The target is thiamine-phosphate synthase, with the sequence: MKLDLYLVTDATLSGERGVVETVRQAVNGGVTIVQLREKHGSAADQLRQLEELAEAIDGRADLVINDRLDVAVAARARGLRVGVHLGQGDDAVTRARAELGPDAIVGLTANTRAHREAVVLMDPGTIDYLGVGVIRPTTTKPDHPPALGVSGFREFAAHTELPCVAIGGVQFADVVPLRTAGAAGIALVSALCAAPHPAEAARMFLSEWQEAAR

The starting binder is a nanobody, numbered sequentially along its chain: EVQLQASGGGLVQAGGSLRLSCAASGRTYGINAMAWFRQAPGKEREFVTAIDFSREYKSYTDSVKGRFTISRDNAKNTVYLEMNSLKPEDTAVYYCATISDYLVTDYDDEKNYDYWGQGTQVTVSS

Structure prediction before any mutation:
């Protein structure tokens, strides 16, 4: 499991190119893990999307689905290697591990001290990584939760043994500071999905990430 | 699928109080936030308040701050709206809705909401 450059899909931001072609190009550029984030559509629709994504990825990146554990289970029954990323609704990660087995990727959004403390109490191997954010505000409106920032990310990551992926408003300038802060990877939505050339955008981010390791 | 059942509406005098409930059922493990919207006759539906489970954050529209309180059941499947100091302009159908997208922090944009309840009527008399 490589978390270095993590694409989260958005059908609207991908525009006429569409989600599948955007992912194909981004993976060509070095994306290591893809999350299908689809707000709508039936289970059958999302399963079809996972099949198309798996074909476009062609084993070059890991694939997870946001939220839809039922779709992930169905995809695995059809032979696809698909994990899940879950939020803080219900205690779903234990159910996900039970239903998907020990080899599936299970990710969890965790942003607060309370979330981090709850993770410490979980059985080892329940989840594989944490999504930690948001790094920068994703809205211009004044009424929003405070951004965690690079310093908040560093504090969170220093108190867990799980790999932490930085997400939410991540910009190119944040790549080096976030890796220095202990990020196992960076997750991007608009920077890849809305990019005129997703492969080039992915190469830029990955190159900057790799420079931070030197 | 998520199903939302809003309840607790009714008729109340100005200055009074009501408590609304929104019970979620079905695929509830994916819910990252829940909110209340309201629609008065002849007006567009407007944001009232939200509670974001992923960030332990509560958002309120200006007109209800200090009067309304959103809260979550410890069992995680029900949110409540405590409405105090009610005014005639609070008269509306109140709808609850969910966000599954853990990246959303713009709570007043209806396009961010995945599932909606049928609503419950609140009528505040003069």
């Amino acid at each position: 499991m490589k978390l270095d450059l993590y694409l989260v899909t958005d059908a609207t931001l991908s525009g006429e190119r569409g989600v599948v072609e955007t992912v194909r190009q981004a993976v060509n550029g070095g994306v290591t893990i893809v999350q299908l984030r689809e707000k709508h559509g039936s289970a059958a629709d999302q399963l079809r999307q996972l099949e198309e994504l798996a074909e476009a990825i062609d084993g070059r990146a890991d694939l997870v689905i946001n939220d839809r554990l039922d779709v992930a289970v169905a995809a695995r029954a059809r032979g696809l290697r698909v994990g899940v990323h879950l939020g803080q609704g219900d205690d779903a990660v234990t159910r996900a591990r039970a239903e998907l087995g020990p080899d599936a990727i299970v990710g969890l959004t965790a942003n607060t001290r309370a979330h981090r403390e709850a993770v410490v109490l979980m059985d080892p191997g329940t989840i594989d990584y944490l999504g930690v954010g948001v790094i920068r505000p994703t809205t211009t409106k004044p009424d929003h939760p405070p951004a965690l920032g690079v310093s908040g990310f560093r504090e969170f990551a220093a108190h867990t043994e799980l790999p932490c992926v930085a997400i939410g408003g991540v910009q190119f300038a944040d790549v080096v500071p976030l890796r220095t802060a202990g990020a196992a990877g960076i997750a991007l939505v608009s920077a890849l999905c809305a990019a005129p050339h997703p492969a080039e955008a992915a190469r830029m981010f990955l190159s900057e990430w790799q420079e931070a390791a030197r | 699928e998520v199903q939302l059942q809003a309840s607790g509406g009714g008729l109340v005098q100005a200055g009074g109080s009501l408590r609304l409930s929104c019970a979620a059922s079905g695929r509830t493990y994916g819910i990252n936030a829940m909110a209340w919207f309201r629609q008065a006759p002849g007006k567009e539906r407007e944001f009232v308040t939200a509670i974001d489970f992923s960030r332990e954050y509560k958002s309120y529209t200006d007109s209800v701050k200090g009067r309304f309180t959103i809260s979550r059941d410890n069992a995680k499947n029900t949110v409540y709206l405590e409405m105090n100091s009610l005014k005639p302009e609070d008269t509306a159908v109140y709808y609850c809705a969910t966000i599954s997208d853990y990246l959303v922090t713009d709570y007043d944009d209806e396009k961010n909401y995945d599932y909606w309840g049928q609503g419950t009527q609140v009528t505040v008399s003069s």

All structures and binding outcomes here are computational predictions, and none has been measured.

The first candidate swaps binder Tyr29 to Asp in CDR1 and Leu103 to Ile in CDR3. Tyr29 rests against target Leu69, Leu86 and Ala92, and Leu103 against target Arg37 and Ile167. Predicted binding is far weaker, so the starting design remains the parent. No reliable pose emerges. A charge may suit the nonpolar patch poorly, but the swaps cannot be judged separately.

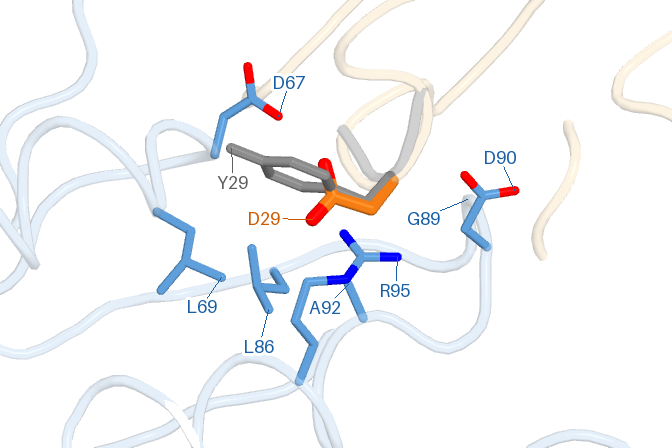
Binder Tyr29 to Asp, overlaid on the parent's pose, with the old side chain gray, the new one orange and target residues, including Leu69, Leu86 and Ala92, blue. Each close-up shows one of several predicted models, with close polar atoms joined by dashes; the text counts only contacts that most of the models share.

In CDR2, binder Glu56 to Gly removes a side chain that lies against target Thr112. The predicted effect is negative. The candidate cannot be placed with confidence, perhaps because glycine gives up that contact and loosens the loop.

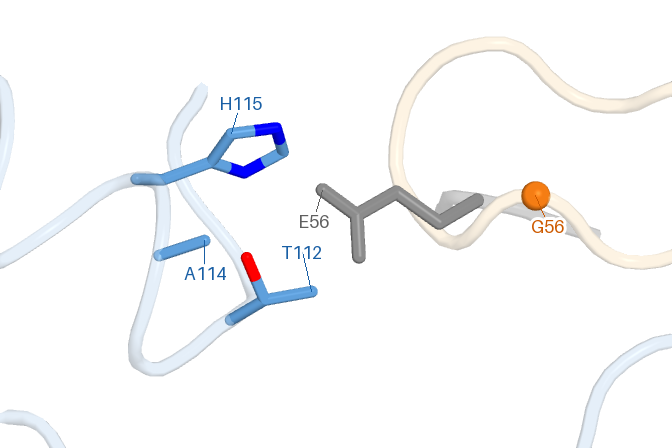
Binder Glu56 to Gly beside target Thr112, Ala114 and His115.

Binder Tyr29 to Gln replaces the ring on target Leu69, Leu86 and Ala92 with a neutral amide. The swap is predicted to be tolerated, without gain, and is not kept. Gln29 only grazes target Asp67, Gln88 and Ala92, while contacts shift in CDR2 and CDR3. The aromatic packing therefore appears dispensable in this parent.

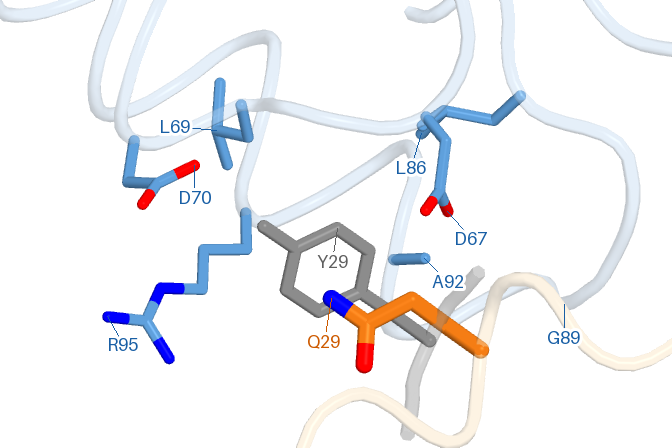
Binder Tyr29 to Gln near target Asp67, Leu69, Leu86 and Ala92.

The next candidate swaps binder Tyr102 to Thr in CDR3. The tyrosine hydrogen-bonds to target Gln35 and sits among target Asn66, His85, Thr109 and Ile167, largely on β-strands. Computed binding goes up sharply, and this candidate becomes the parent. Thr102 touches and hydrogen-bonds to target Thr109, while binder Asn32 gains contact with target Gly87, and binder Ser100 with target Asp67. A short polar side chain probably fits this partly polar site better and lets neighboring residues settle closer.

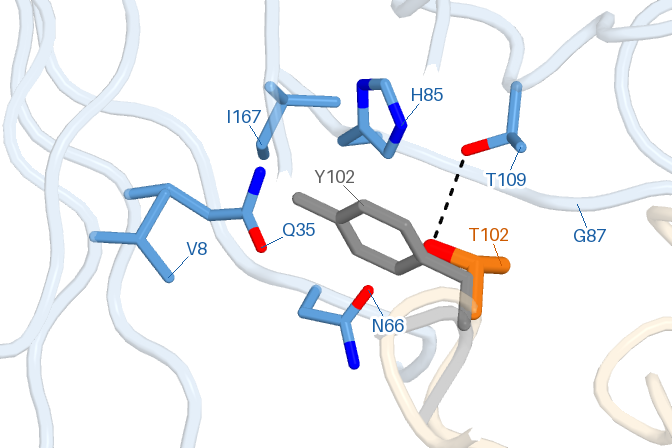
Binder Tyr102 to Thr among target Gln35, Asn66, His85, Thr109 and Ile167.

Binder Ile31 to Gln in CDR1 is paired with Tyr57 to Ser in CDR2. Ile31 just brushes target Gln88 and Gly89, whereas Tyr57 lies along target His144, Pro145 and Pro146 and hydrogen-bonds to target Asp143 and the His144 backbone. Together the swaps are predicted to destabilize the complex greatly, and no dependable pose is found. Serine is probably too short to replace tyrosine along this loop, although Gln31 may also contribute.

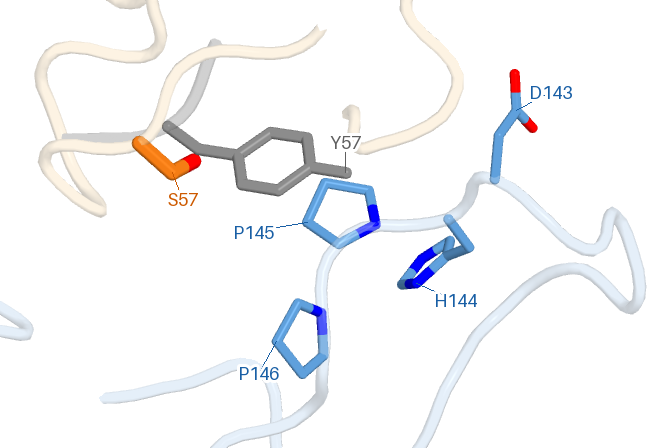
Binder Tyr57 to Ser beside target Asp143, His144, Pro145 and Pro146.

Binder Val104 to Tyr enlarges a CDR3 residue in marginal contact with target Lys39. Predicted binding is weaker. Tyr104 finds no consistent partner. Other CDR3 residues gain hydrogen bonds to target Arg37 and Thr139, but binder Tyr57 loses part of its hold on the target loop and binder Ser100 leaves target Asp67. The added bulk may shift the binder away from useful contacts.

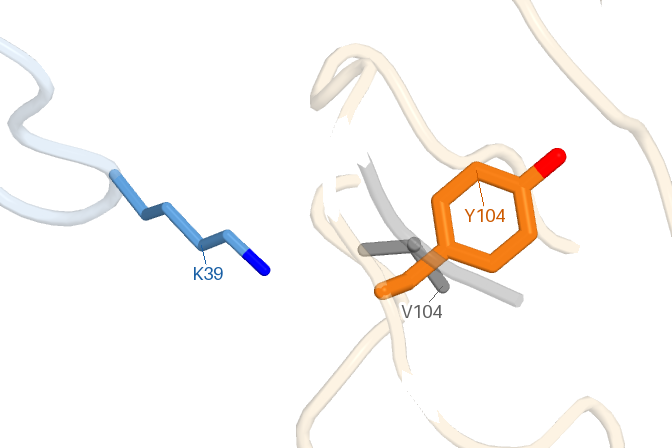
Binder Val104 to Tyr near target Lys39.

Binder Ser54 to Arg alters a CDR2 residue whose backbone hydrogen-bonds to target Asn111. This is predicted to be severely damaging. Without a trustworthy pose the cause is uncertain, but there may be no room for a long, charged side chain where the backbone approaches the target so closely.

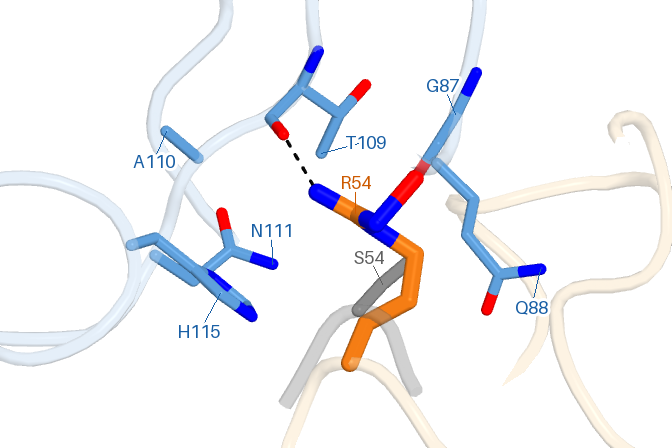
Binder Ser54 to Arg near target Gln88, Thr109, Asn111 and His115.

At the adjacent position, binder Arg55 to Phe replaces a side chain that leans on target Pro145. The predicted effect is positive, and the swap joins Thr102 in the parent. Phe55 keeps the proline contact and also reaches target Asn111 and Val134. Elsewhere, binder Tyr29 gains a hydrogen bond to the target Asp70 backbone, and binder Asn112 loses its bond to target Lys39. An uncharged ring plausibly suits the valine and proline surfaces better than arginine does.

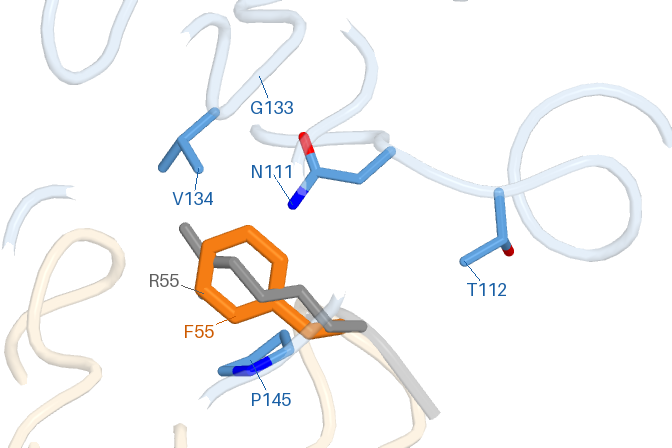
Binder Arg55 to Phe among target Asn111, Val134 and Pro145.

Binder Phe55 to Trp then enlarges the ring that meets target Asn111, Val134 and Pro145. Computed binding goes down steeply, and Phe55 stays. Trp55 keeps these partners and adds target Gly133, while the bond from binder Tyr29 to target Asp70 disappears. The contacts do not explain so large a drop, though the indole may fit awkwardly.

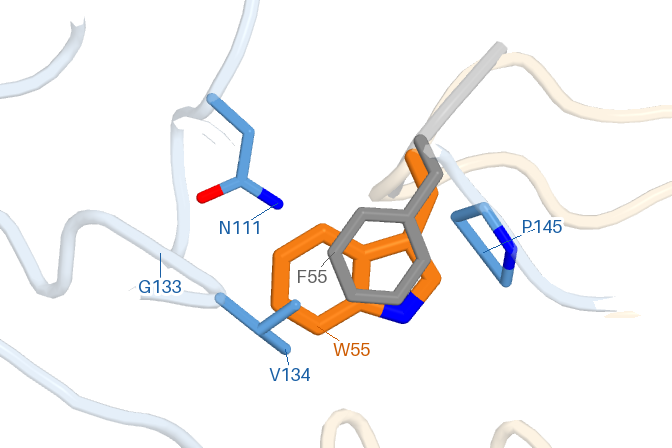
Binder Phe55 to Trp with target Asn111, Gly133, Val134 and Pro145.

Binder Ser59 to Gln lengthens a CDR2 residue that hydrogen-bonds to target Asp143. Predicted binding is essentially unchanged, and the parent keeps serine. Gln59 touches the same aspartate and bonds to its backbone, but binder Tyr57 loses its own bond to that residue. Gain and loss may cancel.

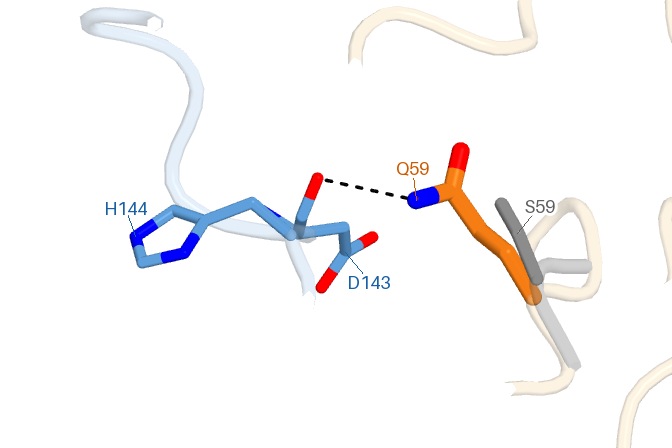
Binder Ser59 to Gln beside target Asp143 and His144.

In CDR3, binder Leu103 to Tyr changes the residue nestled against target Arg37 and Ile167. The swap is predicted to destabilize the complex. Tyr103 retains both contacts and adds a hydrogen bond to target Gln35, so the contacts alone give no reason for the loss. Accommodating a larger ring and desolvating its hydroxyl may cost more than the bond returns.

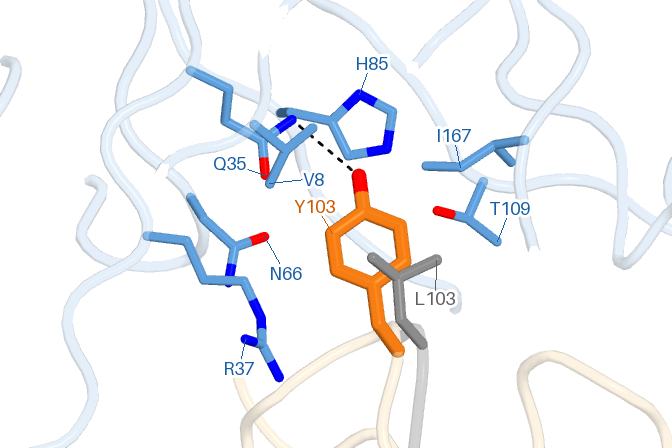
Binder Leu103 to Tyr near target Gln35, Arg37 and Ile167.

Another candidate combines binder Tyr29 to Leu with Tyr57 to Pro. In this parent, Tyr29 contacts target Leu69, Leu86, Ala92 and Arg95 and bonds to the target Asp70 backbone, while Tyr57 engages the target loop from Asp143 to Pro146. The predicted effect is strongly negative, and the binding pose is uncertain. Proline lacks tyrosine's aromatic ring and hydroxyl and could distort CDR2. It is the likelier cause, since position 29 accepts glutamine in an earlier parent, but neither swap is tested alone.

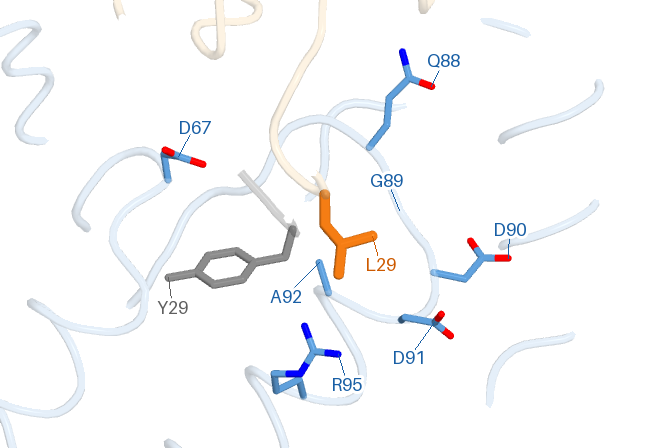
Binder Tyr29 to Leu near target Asp67, Gln88, Ala92 and Arg95.

Binder Ile99 to Arg and Tyr107 to Phe come together in CDR3. Ile99 has no persistent target contact, and Tyr107 rests on target Pro145. The pair is predicted to be advantageous, and both swaps enter the parent. Arg99 likewise has no regular partner, Phe107 stays on the proline, and binder Tyr29 loses its bond to target Asp70. These contacts do not account for the gain, which cannot be assigned to either swap.

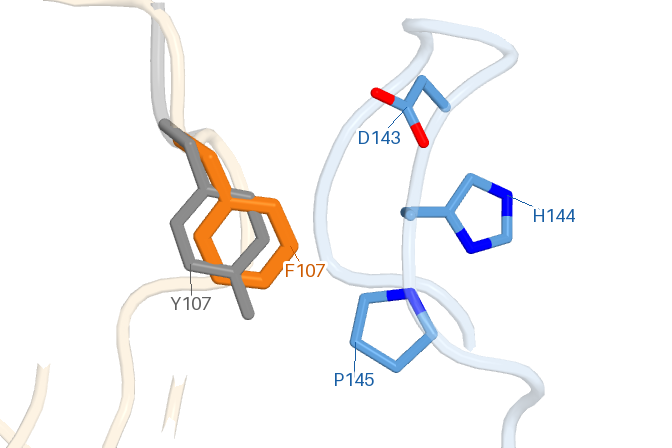
Binder Tyr107 to Phe beside target Asp143, His144 and Pro145.

Binder Thr102 to Trp replaces the small residue that touches and hydrogen-bonds to target Thr109. Predicted binding is much weaker. Trp102 bonds to target Asn66 instead and contacts target His85, Thr109 and Ile167. Meanwhile, binder Tyr29 leaves target Leu86, and binder Tyr57 loses its bond to the target His144 backbone. As with tyrosine here, a bulky ring seems to gain local contacts at the expense of the wider fit.

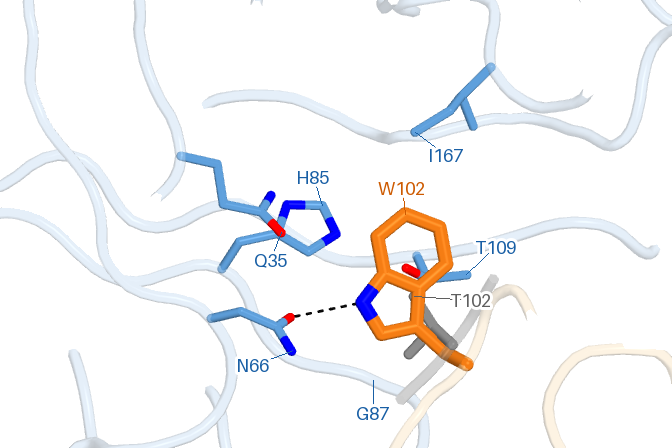
Binder Thr102 to Trp among target Asn66, His85, Thr109 and Ile167.

Binder Asp101 to Arg reverses the charge of a CDR3 residue that forms a salt bridge with target Arg37. Computed binding falls far below the parent's, and no convincing pose remains. The swap probably turns attraction into repulsion near target Arg37 and Lys39.

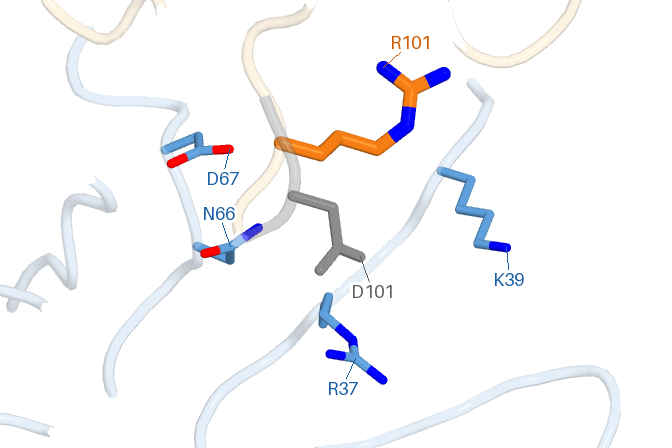
Binder Asp101 to Arg near target Arg37, Lys39, Asn66 and Asp67.

The best design carries Arg55 to Phe, Ile99 to Arg, Tyr102 to Thr and Tyr107 to Phe. Its interface is modeled with confidence, and its predicted binding is far stronger than that of the starting nanobody. Its sequence is: EVQLQASGGGLVQAGGSLRLSCAASGRTYGINAMAWFRQAPGKEREFVTAIDFSFEYKSYTDSVKGRFTISRDNAKNTVYLEMNSLKPEDTAVYYCATRSDTLVTDFDDEKNYDYWGQGTQVTVSS

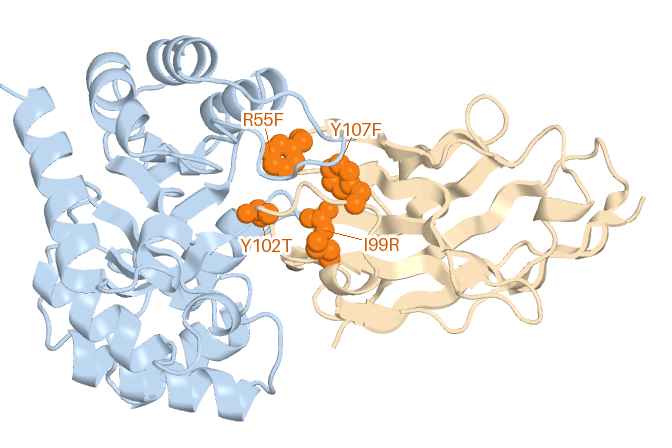
The whole final complex, with the target pale blue, the binder pale orange and the side chains that differ from the start as orange spheres.

For this target, the predictions favor a CDR3 with an acid at 101 facing target Arg37, a small polar residue at 102 bonding to target Thr109, and leucine at 103 against target Arg37 and Ile167. They also favor aromatic rings around target Pro145, supplied by binder Phe55, Tyr57 and Phe107, with Tyr57 adding hydrogen bonds to that loop. Binder Ser54 and Glu56 appear worth keeping beside target Asn111 and Thr112, whereas binder positions 29 and 59 tolerate glutamine. Salt bridges from binder Arg27 to target Asp67, and from binder Asp106 and Asp108 to target Lys141, persist but are untested.

The predictions disfavor large rings at binder positions 102 to 104, tryptophan at 55, arginine at 54 or 101, and glycine at 56. Replacing binder Tyr57 also looks risky, though that evidence comes only from paired swaps. Overall, predicted binding seems to depend more on a side chain that fits its site than on one that reaches more of the target.